The starting design was a 64-residue minibinder against a DUF1795 domain-containing protein from Alphaproteobacteria. All structures and binding effects described here were computed, not measured, and could be mistaken.

Target sequence: MKRVVSSIVAGLTMVTAAQAQDHVDGVYDGREIPGWVYSEEGAEAVGLPTWYPEGGAFAGANCNLETVALSASSQEWLEAFYAANPATVGAQLEASGVDWRQGYLTEVVSLHGRPAMRNLWAGAHEGQGFEAMMVSISGAEHLVIVRCSIQTGYLLPALQAFYQFARDIEIETAAPE

Starting design: MKAYLNNERKAKEVLDATKKYGGKVLKLEKTPKKDGKGYDYEVAIEDVSDELLHEIHRIVLSPN

The binder's first strand lay along a target strand, with backbone hydrogen bonds from Lys2 to target Thr106 and from Tyr4 to target Tyr104. Its second helix sat alongside, with Val60 on that same target strand and His57 and Leu61 against a patch formed by target Leu120, Leu155 and Leu156. Each trial was built on the best design so far, called the template.

Trial 1 combined Lys2Ala and Ser62Thr. Lys2 had hydrogen-bonded to the backbone of target Tyr82, and the Ser62 backbone to target Gln102. Predicted binding strength was lower than for the template. Ala2 kept the strand pairing but lost the Tyr82 bond, and neither Thr62 nor Leu61 bonded to target Gln102. Either edit could have been responsible.

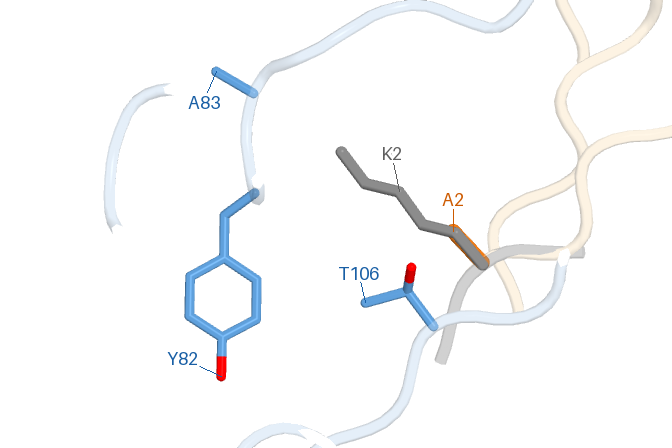
Lys2Ala near target Tyr82, Ala83 and Thr106, with the old side chain gray, the new one orange and target residues blue. Here and below, any dashes link polar atoms that lie close in one sampled model; the description keeps to bonds found in a majority of the models.

Trial 2 made Lys2Glu, Tyr4Phe, Lys10Gln and Leu53Met. Lys2 and Tyr4 had paired with the target strand, Lys10 had bonded to the backbone of target Gln102, and Leu53 had grazed target Glu107 and Arg118. The computed change in binding was a large decrease. The variant could not be placed reliably, and no single edit could be blamed.

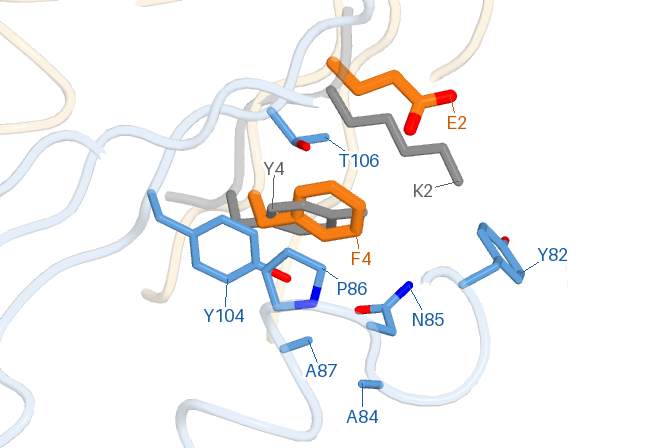
Tyr4Phe and Lys2Glu near target Tyr82, Pro86, Tyr104 and Thr106.

Trial 3 made Ser62Asn and Pro63Thr in the binder's tail, where Ser62 had bonded to target Gln102 and Pro63 had brushed it. The pair greatly weakened the modelled association. No dependable binding position emerged, though losing proline's rigidity may have loosened the tail.

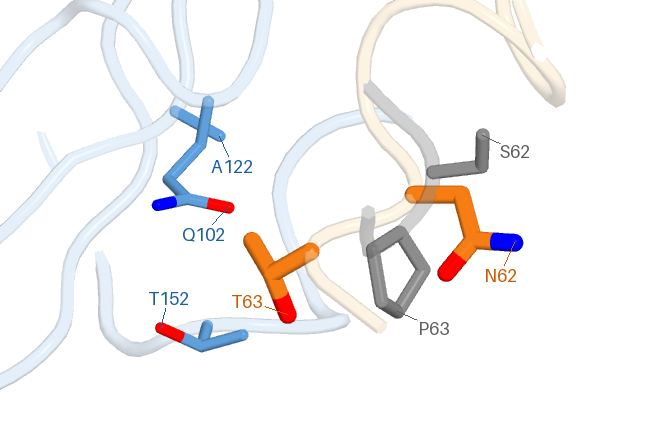
Pro63Thr and Ser62Asn near target Gln102, Ala122 and Thr152.

Trial 4 made Asp16Glu, Lys24Glu, His57Glu and Val60Leu. The first two positions had no lasting target contact. His57 had bonded to target Glu107 and touched Leu120 and Leu156, while Val60 had rested on target Gly103, Tyr104 and Leu105. Predicted binding strength was higher, and all four edits entered the template. Glu57 formed a salt bridge with target Arg118, which plausibly outweighed the nearby negative charge of target Glu107 and the loss of hydrogen bonds to Gln102. Leu60 kept valine's partners, Leu53 settled against target Glu107, and Arg58 met target Leu156. No edit's share was isolated.

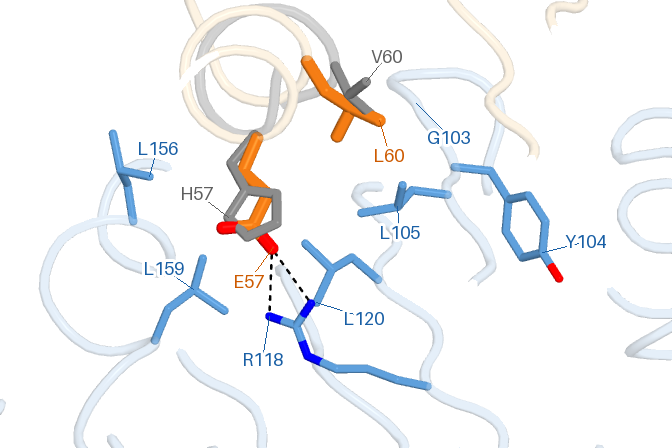
His57Glu and Val60Leu near target Tyr104, Leu105, Arg118 and Leu120.

Trial 5 made Asn6Met at a loop residue that had leaned on target Gln102. The predicted change in binding was a steep decrease. No trustworthy complex resulted, but the loop may need asparagine's short polar side chain or its aptitude for turns.

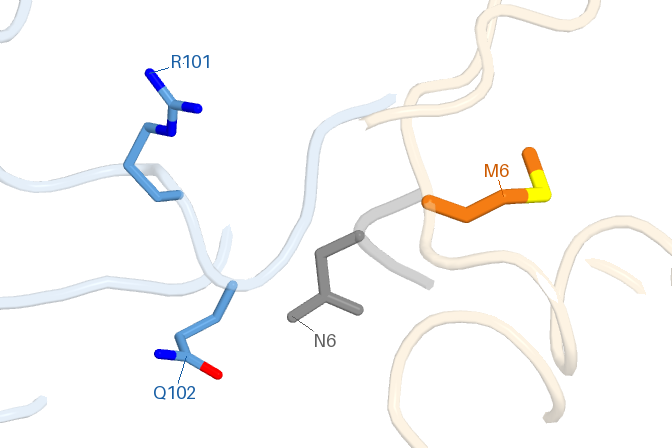
Asn6Met, overlaid on the earlier design's pose, near target Arg101 and Gln102.

Trial 6 made Thr18Ile in the first helix, where threonine had no persistent target contact. The edit strengthened the modelled association and was carried forward. Ile18 also stayed off the target, but Met1 gained a backbone hydrogen bond to target Tyr82 and Lys2 packed against that tyrosine, while some packing on target Thr106 and Gln102 disappeared. Isoleucine may have steadied the binder's fold, since no direct contact explained the gain.

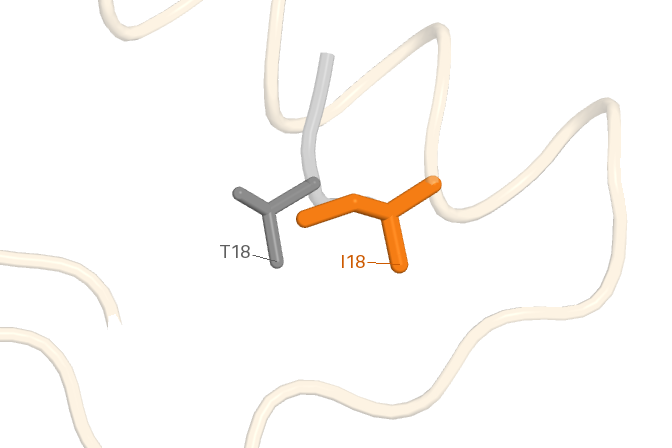
Thr18Ile, with no target residue near enough to draw.

Trial 7 made Tyr4Phe, Ile18Val, Gly22Lys and Leu60Val. Tyr4 had touched target Pro86 and Gly103 through Leu105, Leu60 had touched target Tyr104 and Leu105, and the others lay outside the interface. Predicted binding strength was below the template's. Phe4 kept the strand pairing but traded target Gly103 and Leu105 for Trp100 and Arg101, while Val60 added target Gly103. The ring's new seating may have been poorer, although the other edits could have mattered as much.

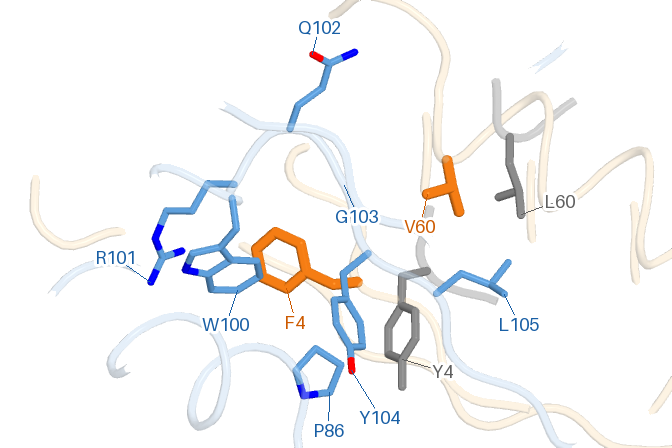
Tyr4Phe and Leu60Val near target Pro86, Trp100, Tyr104 and Leu105.

Trial 8 made Lys2Pro, Tyr4Phe, Leu60Ile and Leu61Phe. The first three residues had lined the target strand, and Leu61 had nestled against target Tyr104, Leu155 and Leu156. The computed effect on binding was a large decrease. The binder shifted, with Phe61 reaching target Trp121 and Glu131, while Met1 lost its bond to target Tyr82 and Arg58 left target Leu156. A bulky ring and a proline in the strand may both have disturbed the fit.

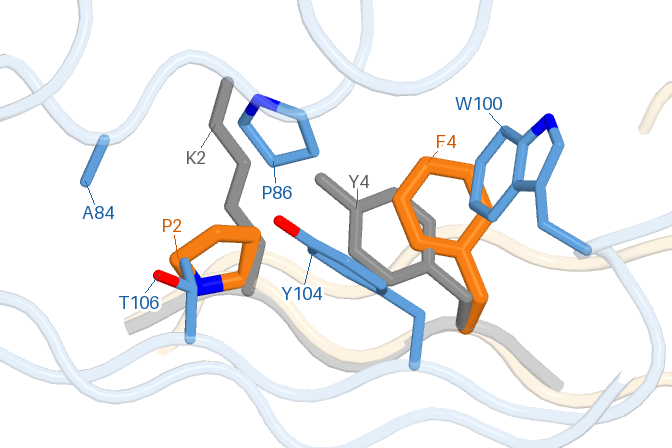
Tyr4Phe and Lys2Pro near target Pro86, Trp100, Tyr104 and Thr106, with the old binder overlaid on the new pose.

Trial 9 made Lys2Glu alone. Lys2 had lain against target Tyr82 and paired with Thr106. Relative to the template, the edit weakened the predicted association. Glu2 kept the pairing but moved to target Asn85 and Pro86, Met1 lost its bond to target Tyr82, and Tyr4 changed partners. Lysine probably suited this spot because it can donate a hydrogen bond to backbone carbonyls, which glutamate cannot.

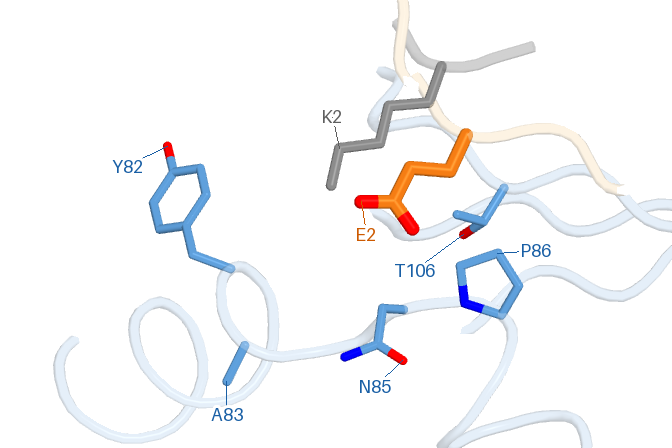
Lys2Glu near target Tyr82, Asn85, Pro86 and Thr106.

Trial 10 made Leu61Glu, replacing the side chain that met target Tyr104, Leu155 and Leu156. Predicted binding strength was far lower than for the template. The variant found no convincing seat, probably because burying a charge among these hydrophobic residues is costly.

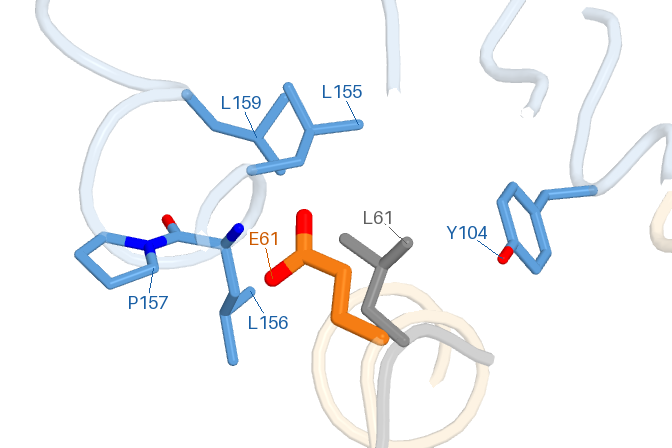
Leu61Glu, overlaid on the earlier design's pose, near target Tyr104, Leu155 and Leu156.

Trial 11 made Met1Gln, Leu53Ile, Arg58Gln and Leu60Val. Between them, the old side chains had covered target Tyr104, Leu105, Glu107 and Leu156. The modelled change in binding was a sharp decrease. The binder's placement was uncertain, and altering several packing residues together may have removed too much support.

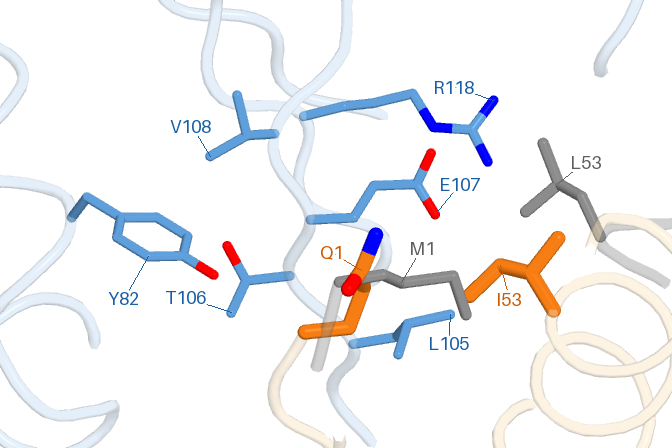
Met1Gln and Leu53Ile near target Tyr82, Leu105, Glu107 and Arg118.

Trial 12 made Ile56Leu and Leu60Arg. Ile56 had skimmed target Leu105, and Leu60 had pressed on target Tyr104 and Leu105. The edits greatly weakened the predicted association. No reliable contacts could be read, but a long, charged arginine seemed a poor match for that nonpolar surface.

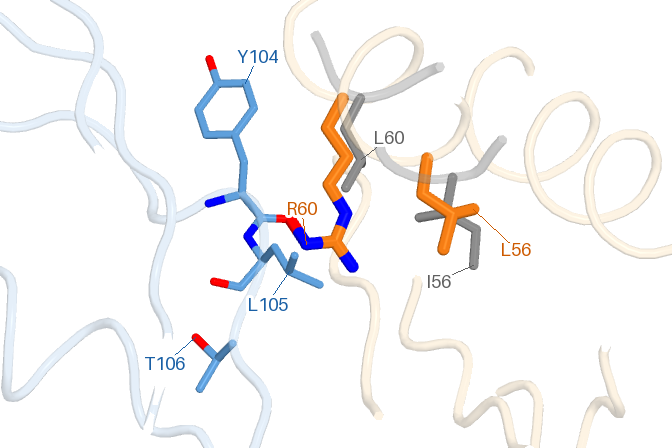
Leu60Arg and Ile56Leu near target Tyr104, Leu105 and Thr106.

Trial 13 paired Glu29Lys, at a second-strand position without regular target contact, with Leu60Val, over target Tyr104 and Leu105. Computed binding strength was lower than for the template. Lys29 just reached target Asn85, Val60 added target Gly103, and Tyr4 lost target Leu105. These small changes did not reveal which edit mattered.

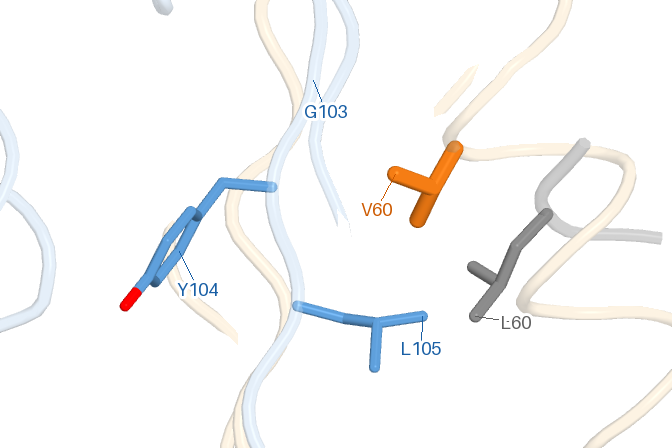
Leu60Val near target Gly103, Tyr104 and Leu105.

Trial 14 made Met1Arg and Lys2Tyr. Met1 had packed against target Leu105 and Glu107, and Lys2 against target Tyr82. The predicted effect on binding was a large decrease. No well-defined complex emerged, perhaps because the new charge or the bulky ring disrupted the end of the paired strand.

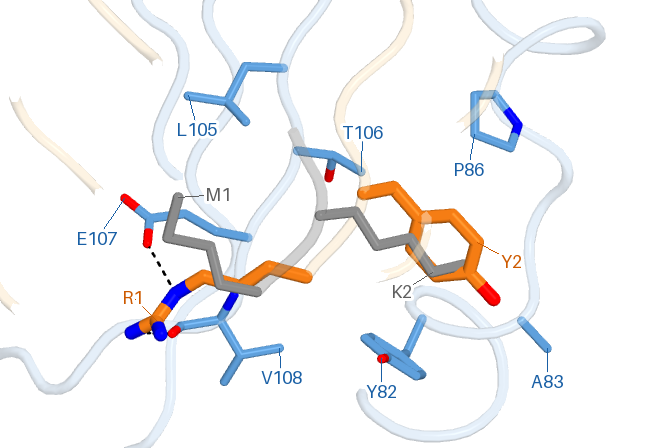
Lys2Tyr and Met1Arg near target Tyr82, Leu105, Thr106 and Glu107.

Trial 15 made Glu57Tyr. Glu57 had formed the salt bridge with target Arg118 and touched Leu120 and Leu159. The edit weakened the modelled association. Tyr57 kept both leucines, added target Leu105, and hydrogen-bonded to target Glu107 and Arg118. The charge pair was apparently worth more than this wider set of neutral contacts.

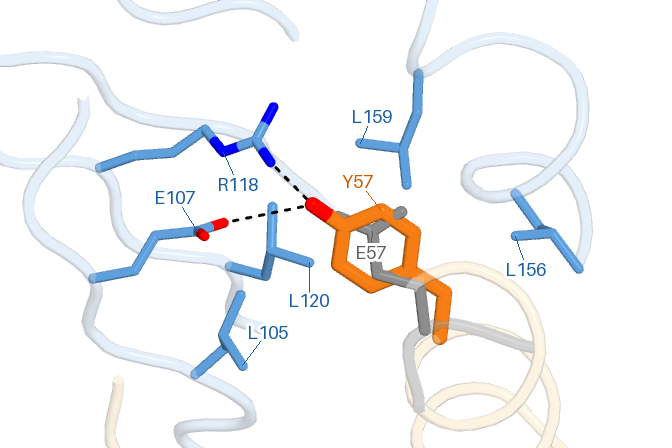
Glu57Tyr near target Glu107, Arg118, Leu120 and Leu159.

Trial 16 made Leu60Trp and Leu61Phe, where the two leucines had spanned target Tyr104, Leu105, Leu155 and Leu156. Predicted binding strength was far below the template's. The binder had no clear position, suggesting that the aromatic pair was too large for the space.

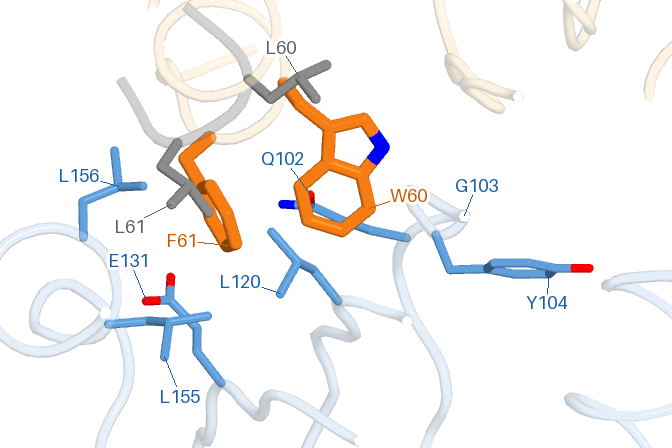
Leu60Trp and Leu61Phe near target Tyr104, Leu120, Leu155 and Leu156.

Trial 17 made Glu42Met and Leu60Val. Glu42, in the third strand, had no stable target contact, while Leu60 had rested on target Tyr104 and Leu105. The predicted change in binding was an increase, and both edits were kept. Met42 stayed off the interface and Val60 touched only target Tyr104, so the contacts did not explain the gain. Because Leu60Val had also appeared in losing variants, an effect of Met42 on the fold was plausible but unproven.

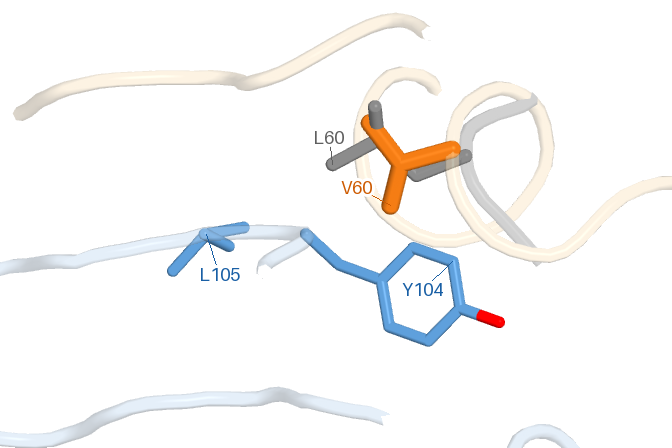
Leu60Val near target Tyr104 and Leu105.

That variant was the best overall, with a confidently modelled interface and far better predicted binding than the start. It carried Asp16Glu, Thr18Ile, Lys24Glu, Glu42Met and His57Glu, with position 60 back at valine.

Final design: MKAYLNNERKAKEVLEAIKKYGGEVLKLEKTPKKDGKGYDYMVAIEDVSDELLHEIERIVLSPN

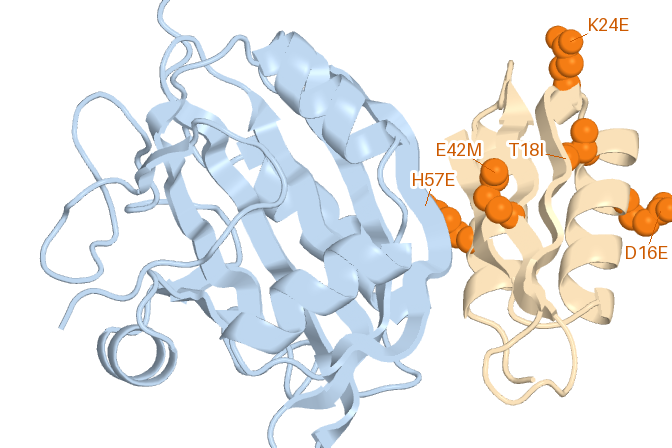
The final complex, with the target pale blue, the binder pale orange and side chains that differ from the start as orange spheres.

The predictions favored a binder that paired a strand with target Tyr104 and Thr106 and laid a helix on the neighboring leucines. Along the strand, they favored Met1 over target Leu105 and Glu107, lysine at position 2 beside target Tyr82, and tyrosine at position 4 against target Pro86 and Tyr104, although positions 1 and 4 were never edited alone. In the following loop, small, polar Asn6 suited target Gln102. On the helix, they favored glutamate at 57 facing target Arg118, valine or leucine at 60, and leucine at 61 against target Leu155 and Leu156, with Leu53 and Arg58 adding packing. Hydrophobic residues away from the interface, at 18 and possibly 42, also seemed to help. The predictions argued against an acid at 2 or 61, methionine at 6 and tyrosine at 57 and, on the weaker evidence of combined edits, against arginine at 60, aromatic rings at 60 or 61, and changes to Ser62 and Pro63.